# Nanobody mutants against a GNAT family acetyltransferase

The target is a GNAT family acetyltransferase from Alloprevotella.

Target sequence: MLSIQTTDDGKTGAFKLLIDNEEVGIMEFHWENPDVFVITHTEVSPEHKGEGLGKELLAAAVDYARQKGKKIRPRCSFVELYFTRYAEQYKDVAI

Starting nanobody, numbered sequentially: EVQLVESGGGLVQPGGSLTLSCAASGFTFSIYYMAWYRQAPGKKRELVAGVLVLGATYYMDSVKGRFTISRDNAKNSVYLQMNSLRAEDTAVYYCAAVPSTGTSEDEAYWGQGTLVTVSS

The predicted pose of the binder on its target:
Amino acid sequence: MLSIQTTDDGKTGAFKLLIDNEEVGIMEFHWENPDVFVITHTEVSPEHKGEGLGKELLAAAVDYARQKGKKIRPRCSFVELYFTRYAEQYKDVAI
Amino acid sequence: EVQLVESGGGLVQPGGSLTLSCAASGFTFSIYYMAWYRQAPGKKRELVAGVLVLGATYYMDSVKGRFTISRDNAKNSVYLQMNSLRAEDTAVYYCAAVPSTGTSEDEAYWGQGTLVTVSS
């Protein structure tokens, strides 16, 4: 089973990537206010590091923000790097 | 209407090659994870390979180095190149599309399957 699970209870949430019911990556967030969520943690399992799963999680988070018309505040090193390095690509959602 | 149409299955000798194709329509292809699953008689359906939105790939261990998944967003298509085929690769192969934003409902789309038979 290849899937992503998005959880969001209105205060905190996560994007989880699963392969055969095993979580291989996670990106955690909380809502700072109704319009902005803060990504605080990104983790990819050691067996899958270097395979691009972190940026795939970011793509899911960005799409979630775009669908809801919301913004993302980066507070983990991975997302901070991507929002800085690829600023034009993410300018519609990055704070 | 969502459609996933597989093609390219058939009978092949051990050590041979096949290319499976899956043509997609009716949804925004570029934001879906694409995958090939297979199911042999009496077995559970298993994930064979996946390609994510930005091109990251996954392969089950038994096919690593033999199979290659790829996607072409301009043609709304996903492919599975299968080399060095073995009898245990005999199965119905299914194309699947999984939304990258995920919900708790049944949002995966499935094709009808294409039969691959590896036999001498």

All structures here are models, and every verdict on binding is predicted from them rather than measured.

## 1. S100P

S100P is predicted to bind worse than the starting nanobody. Ser100 in CDR3 only grazes target Ile4, Ala60 and Asp63, yet the mutant cannot be placed reliably. Proline removes the backbone NH and restricts the loop, so the cost may lie in the main chain.

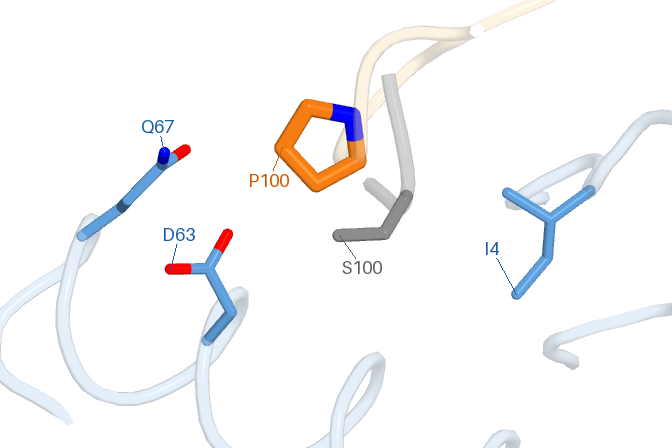
S100P near target Ile4, Asp63 and Gln67, with the old side chain gray, the new one orange and target residues blue. Here and below, any dashes link polar atoms that lie close in one sampled model; the text goes by what most predictions agree on, which may be fewer bonds.

## 2. L52F

L52F is predicted to bind better and becomes the current lead. Leu52 in CDR2 rests against target Leu2, Leu17 and Glu56. Phenylalanine keeps these and reaches Ile19 and Leu53 too, probably filling this hydrophobic patch more completely. In the framework, Tyr37 loses its hydrogen bond to the target Leu2 backbone, and Leu47 trades target Leu2 for Asp20.

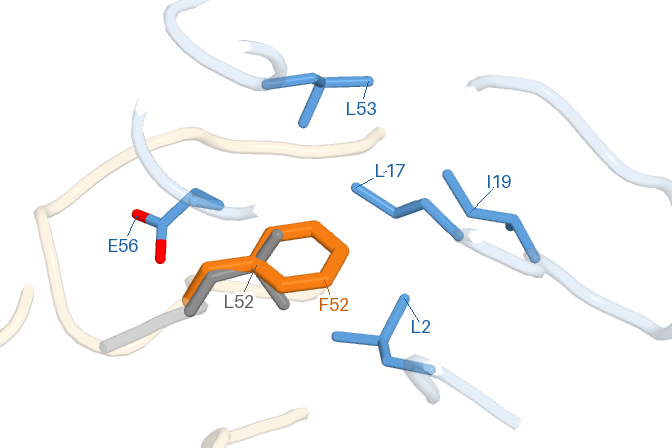
L52F among target Leu2, Leu17, Ile19, Leu53 and Glu56.

## 3. L54Y+V98H+G102V

With L54Y+V98H+G102V, predicted binding is better, and all three join the current lead. In CDR2, Tyr54 keeps leucine's contacts with target Lys55, Glu56 and Ala59. In CDR3, His98 touches target Leu2 as well as Met1, while position 102 goes from brushing target Met1 and Ser3 to brushing Ile4. The broader histidine contact may help, but the contributions cannot be separated.

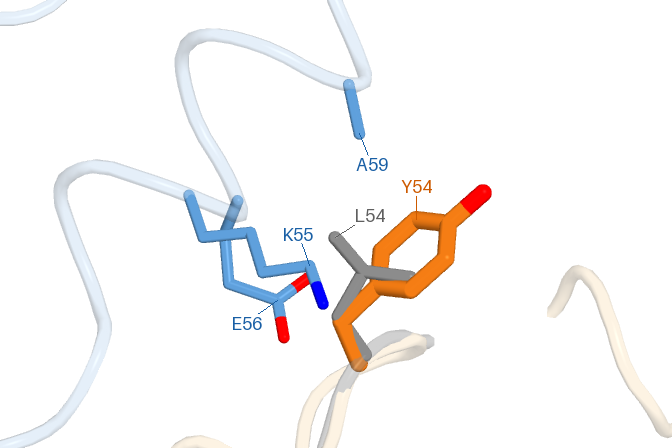
L54Y beside target Lys55, Glu56 and Ala59.

## 4. F52Y+Y54V+T103G

F52Y+Y54V+T103G is predicted to bind far worse than the current lead. No dependable model of the complex emerges. Tyr52 would bring a hydroxyl into the target's hydrophobic patch, and Val54 would have less reach along the helix carrying target Glu56 and Ala59. Thr103 has no stable contact to lose, though glycine could loosen CDR3.

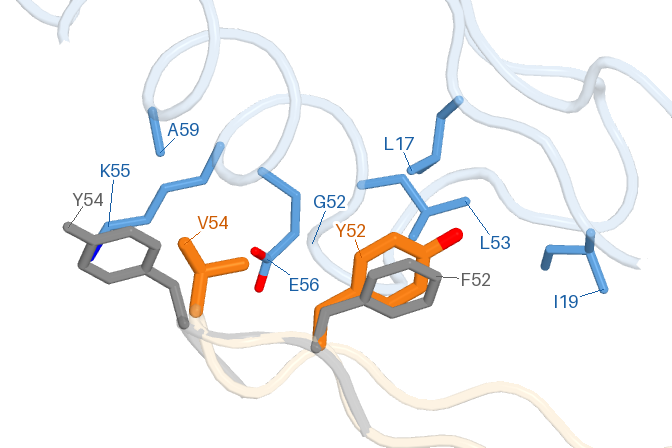
F52Y and Y54V laid onto the current lead's pose, near target Leu17, Ile19, Leu53, Glu56 and Ala59.

## 5. S100P

In this newer background, S100P is predicted to bind far worse. The nanobody shifts: where Ser100 skims target Ile4, Pro100 skims His41 and Thr42, and binder Tyr54 leaves target Lys55. As before, proline seems ill suited to the backbone arrangement CDR3 uses here.

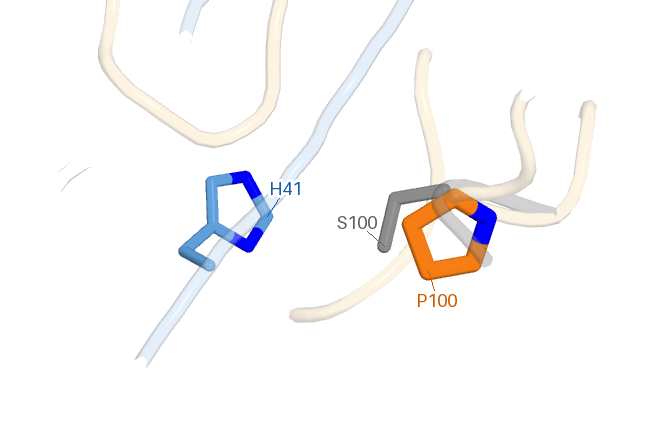
S100P near target His41, with the current lead laid onto the mutant's pose.

## 6. Y33F+F52G+Y54M

Predicted binding is far worse for Y33F+F52G+Y54M, which finds no convincing position on the target. Gly52 removes the ring that covers the hydrophobic patch, a plausible cause. However, Tyr33 in CDR1 also loses its hydroxyl beside target Leu2 and Ser3, and Tyr54 gives way to a flexible chain, so no single mutation can be blamed.

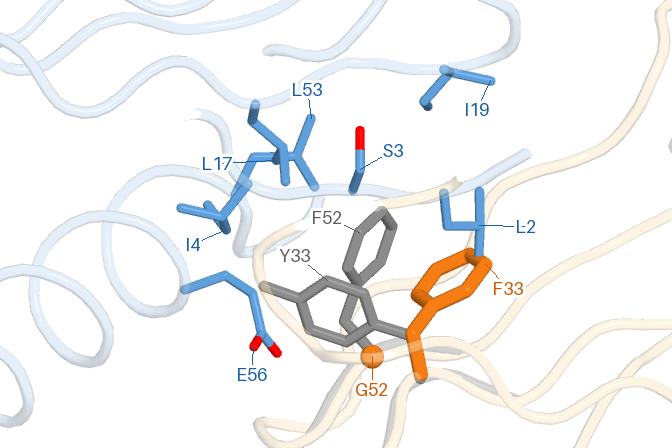
F52G and Y33F laid onto the current lead's pose, near target Leu2, Ser3, Leu17, Ile19 and Leu53.

## 7. Y33K

The Y33K mutant is predicted to bind worse. Lysine lies against target Leu2 and Ser3 just as tyrosine does, although binder Tyr54 loses touch with target Lys55. The contacts explain little; a charge beside the target's hydrophobic residues may be costly to desolvate.

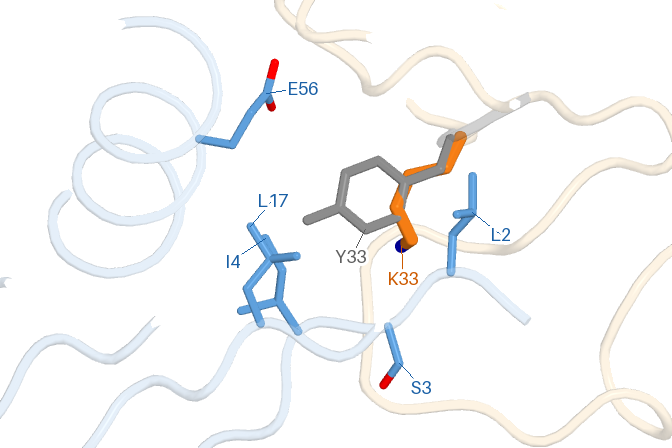
Y33K with target Leu2, Ser3, Ile4, Leu17 and Glu56.

## 8. F52L

Restoring leucine with F52L gives far worse predicted binding. Phe52 spans target Leu2, Leu17, Ile19, Leu53 and Glu56, and without it the docking becomes uncertain. Leucine does sit on this patch in the starting nanobody, but both backgrounds favor the ring, presumably for its larger nonpolar surface.

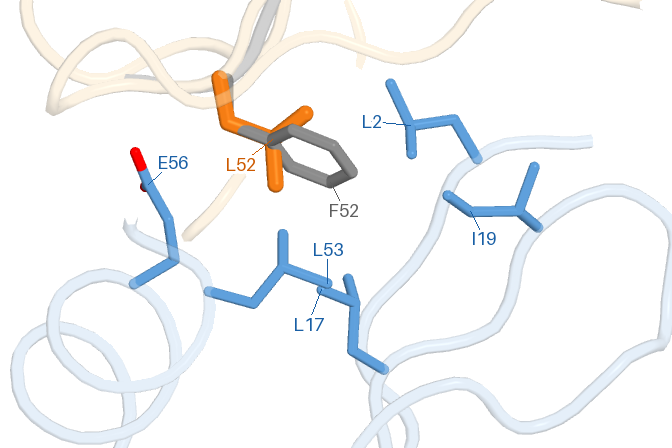
F52L among target Leu2, Leu17, Ile19, Leu53 and Glu56.

## 9. Y54N

Y54N is predicted to bind far worse and yields no trustworthy complex. Tyr54 lies along target Lys55, Glu56 and Ala59, with its backbone hydrogen-bonded to Glu56. Asparagine could in principle keep that bond, which suggests that the side chain's bulk against the helix matters too.

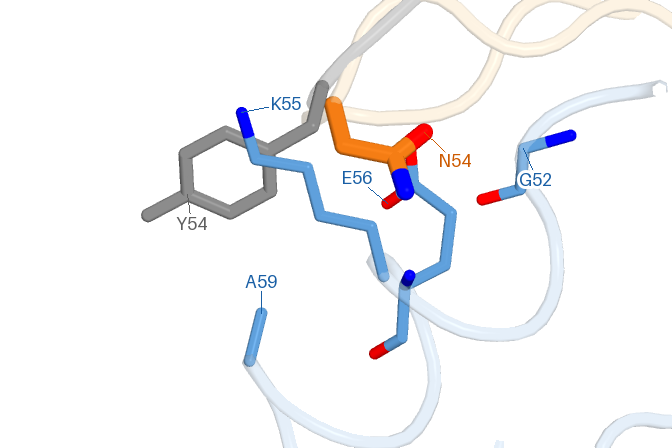
Y54N laid onto the current lead's pose, beside target Gly52, Lys55, Glu56 and Ala59.

## 10. Y58R+V102I+S104R

The combination Y58R+V102I+S104R is predicted to bind far worse. In the current lead, Tyr58 of CDR2 leans on target Ile19, Val102 just reaches target Ile4, and Ser104 has no lasting partner. Replacing a ring with a charge beside Ile19 could hurt, but the mutant's placement is too uncertain to tell.

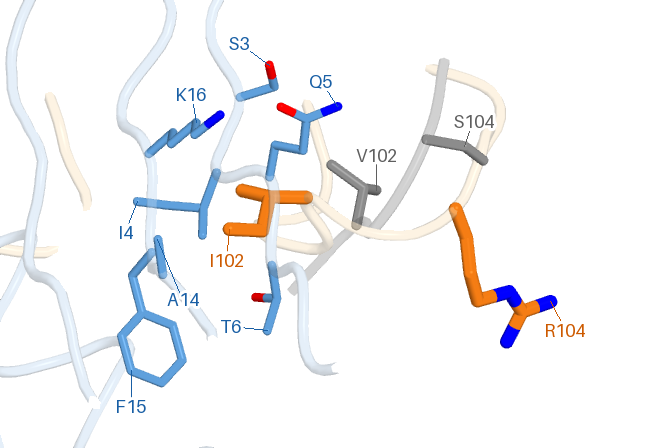
V102I and S104R laid onto the current lead's pose, near target Ser3 to Thr6 and Ala14 to Lys16.

## 11. G55K

G55K makes predicted binding worse. This CDR2 position keeps its backbone hydrogen bond to target Glu56, and the lysine gains no salt bridge. The contacts leave the result unexplained, though glycine may accommodate the loop's turn more easily.

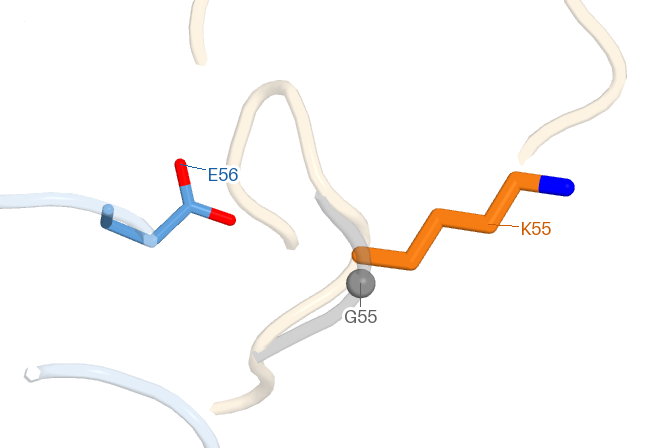
G55K next to target Glu56.

## 12. G50A+A56G+T103I

G50A+A56G+T103I is predicted to bind far worse. In CDR2, Ala50 presses more closely on target Leu2, while Gly56 keeps the backbone bond to target Glu56 but loses alanine's packing against Gly52 and Glu56. Ile103 makes no steady contact.

Binder Thr57 and Lys64 gain polar contacts with target Glu51, among other changes. Meanwhile, binder Phe52 leaves target Ile19, and binder Tyr37 and His98 lose target Met1. The new contacts apparently do not repay the lost ones.

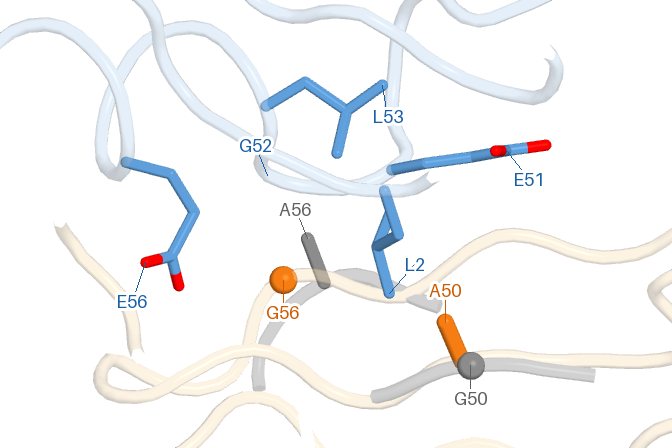
A56G and G50A with target Leu2, Glu51, Gly52, Leu53 and Glu56.

## 13. G50Y

For G50Y, predicted binding is far worse, with no well-defined complex. Gly50 makes only glancing contact with target Leu2. Alanine already packs against that residue in the previous mutant, so a tyrosine probably has too little room.

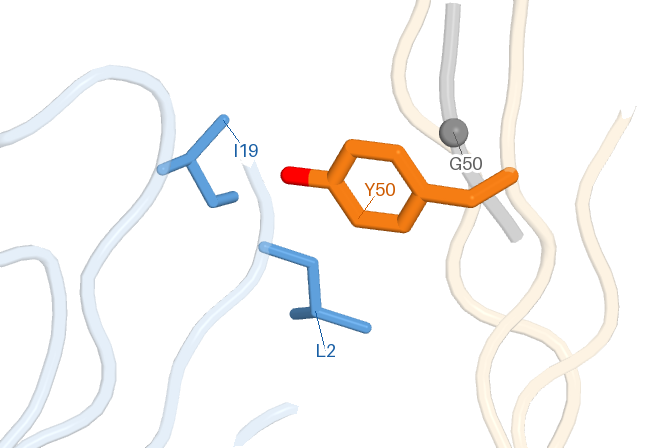
G50Y beside target Leu2 and Ile19.

## 14. M34E+Y58L+D106M

M34E+Y58L+D106M is predicted to bind far worse and cannot be docked with confidence. Leu58 removes the ring that meets target Ile19. Met34 in CDR1 scarcely reaches target Leu2 and usually points into a nanobody's core, where glutamate could disturb the fold. Asp106 in CDR3 has no stable target contact at this stage. The cause remains unresolved.

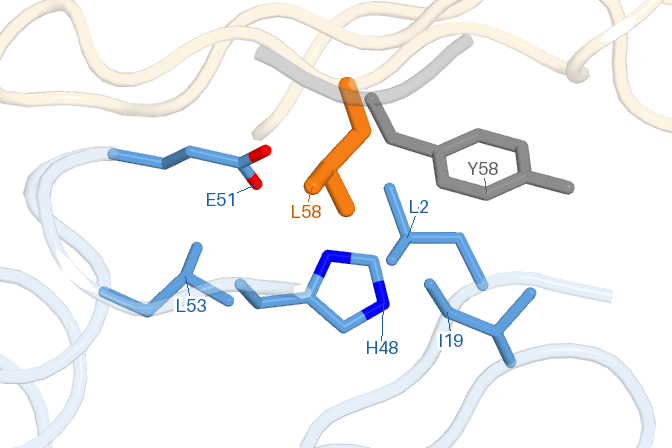
Y58L with target Leu2, Ile19, His48, Glu51 and Leu53.

## 15. Y33T+Y54L+H98L

Far worse binding is predicted for Y33T+Y54L+H98L. Leu54 retains tyrosine's partners, but Thr33 loses target Ser3 and Leu98 loses target Met1, leaving both on Leu2. Binder Leu47 gains target Leu2, while Tyr37 gives up its hydrogen bond to the target Met1 backbone and Phe52 parts from target Ile19. A looser fit around the target's N-terminus may contribute.

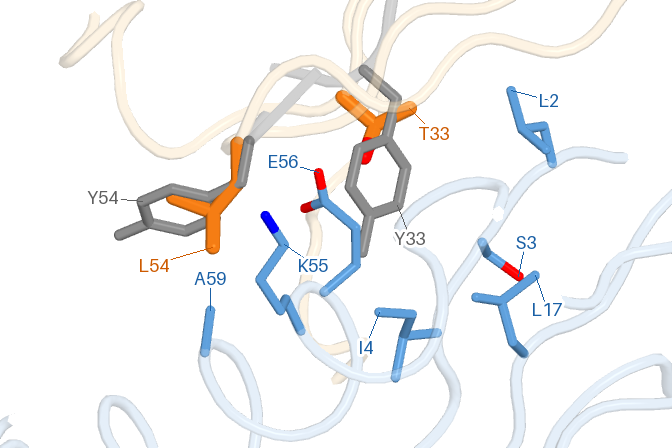
Y54L and Y33T with target Leu2, Ser3, Lys55, Glu56 and Ala59.

## 16. Y33N

Y33N is predicted to bind better and is carried into the current lead. Tyr33 packs against target Leu2 and Ser3; Asn33 keeps the Leu2 contact and hydrogen-bonds to that residue's backbone. In CDR3, the Pro99 backbone now bonds to target Ser3, and Ser100 and Val102 pair main chain to main chain with target Ile4.

The compact amide probably lets CDR3 settle along the target strand. That seems to outweigh the loss of binder Val53's backbone bond to target Glu56 and of Tyr54's contact with target Lys55.

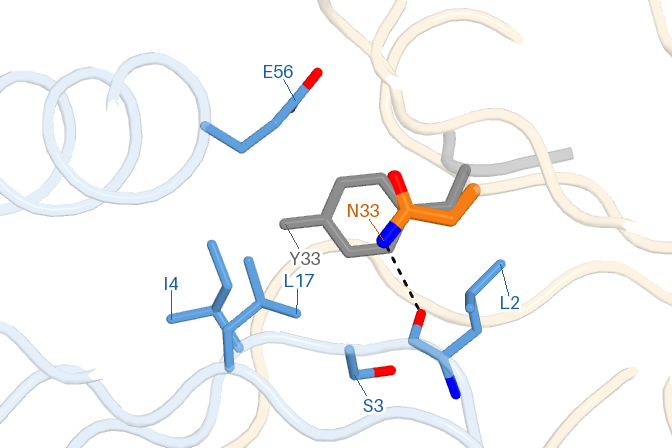
Y33N with target Leu2, Ser3, Ile4, Leu17 and Glu56.

## 17. V53K+Y54H+D106I

V53K+Y54H+D106I is predicted to bind far worse. Lys53 in CDR2 gains a salt bridge to target Asp63, and His54 keeps tyrosine's contacts. In the current lead, however, Asp106 rests on target Met1 and hydrogen-bonds to Ser3 and the Leu2 backbone. Ile106 does none of this, and the backbone bond from binder Ser104 to target Gln5 also goes. Those losses are a likely cause, though D106I is not tested alone.

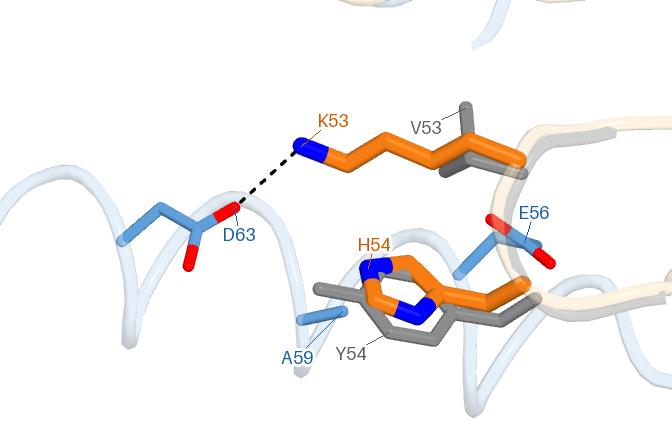
Y54H and V53K beside target Glu56, Ala59 and Asp63.

## 18. H98T

With H98T, the nanobody is predicted to bind worse. His98 covers target Met1 and Leu2, whereas threonine reaches only Met1. Along CDR3, Pro99 and Ser104 lose their backbone bonds to target Ser3 and Gln5, and Asp106 comes off target Met1. Framework Tyr37 and Leu47 gain contacts with target Asp20 and Leu2, respectively, but histidine appears to seat the loop better.

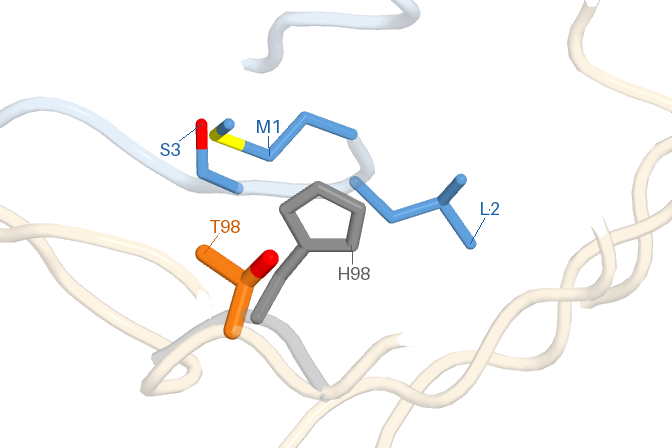
H98T next to target Met1, Leu2 and Ser3.

## 19. Y58S+T103S+S104F

Y58S+T103S+S104F is predicted to bind far worse, and its orientation is unresolved. Ser58 lacks the ring that contacts target Ile19 and His48. Thr103 only skirts target Gln5 and Thr6, but the Ser104 backbone bonds to Gln5, which a bulky phenylalanine might disrupt. Either loop could be responsible.

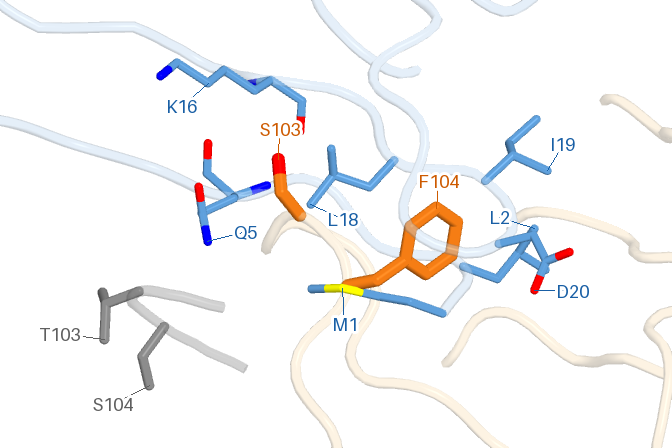
S104F and T103S laid onto the current lead's pose, with target Met1, Leu2, Gln5, Lys16 and Leu18.

## What the target wants from a binder

The best design is mutant 16, which carries Y33N+L52F+L54Y+V98H+G102V. It is predicted to bind far better than the starting nanobody, and its interface is modeled with confidence.

Final sequence: EVQLVESGGGLVQPGGSLTLSCAASGFTFSIYNMAWYRQAPGKKRELVAGVFVYGATYYMDSVKGRFTISRDNAKNSVYLQMNSLRAEDTAVYYCAAHPSTVTSEDEAYWGQGTLVTVSS

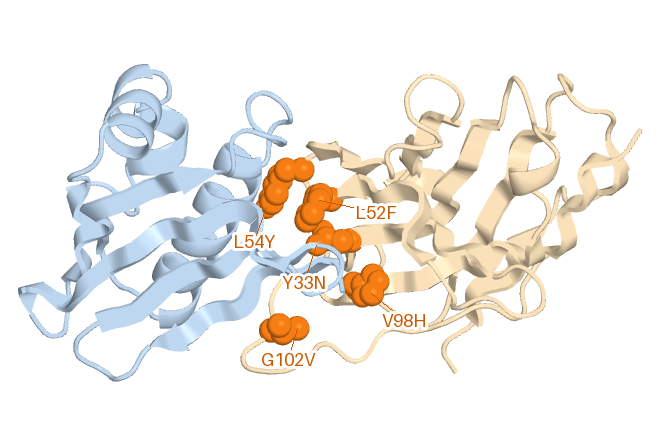
The final complex, with the target pale blue, the nanobody pale orange and side chains that differ from the start as orange spheres.

On the hydrophobic patch formed by target Leu2, Leu17, Ile19 and Leu53, the predictions favor a nonpolar aromatic ring at binder position 52, with phenylalanine outranking leucine. Binder Tyr58 covers neighboring target Ile19 and His48, though it is only ever replaced alongside other mutations. Along the target helix, the preference is for a large side chain such as tyrosine at binder position 54, followed by small Gly55 and Ala56, with this stretch of backbone hydrogen-bonded to target Glu56.

At the target's N-terminal strand, the models favor backbone pairing with CDR3 through Ser100 and Val102. Around that pairing, the preferred binder has a short neutral amide at 33, histidine at 98 against target Met1 and Leu2, and a hydrogen-bonding aspartate at 106.

The predictions argue against proline at binder position 100, lysine at 33 or 55, asparagine at 54, threonine at 98 and a bulky residue at 50. They also disfavor combinations that gain a peripheral salt bridge while giving up central packing or hydrogen bonds to the strand.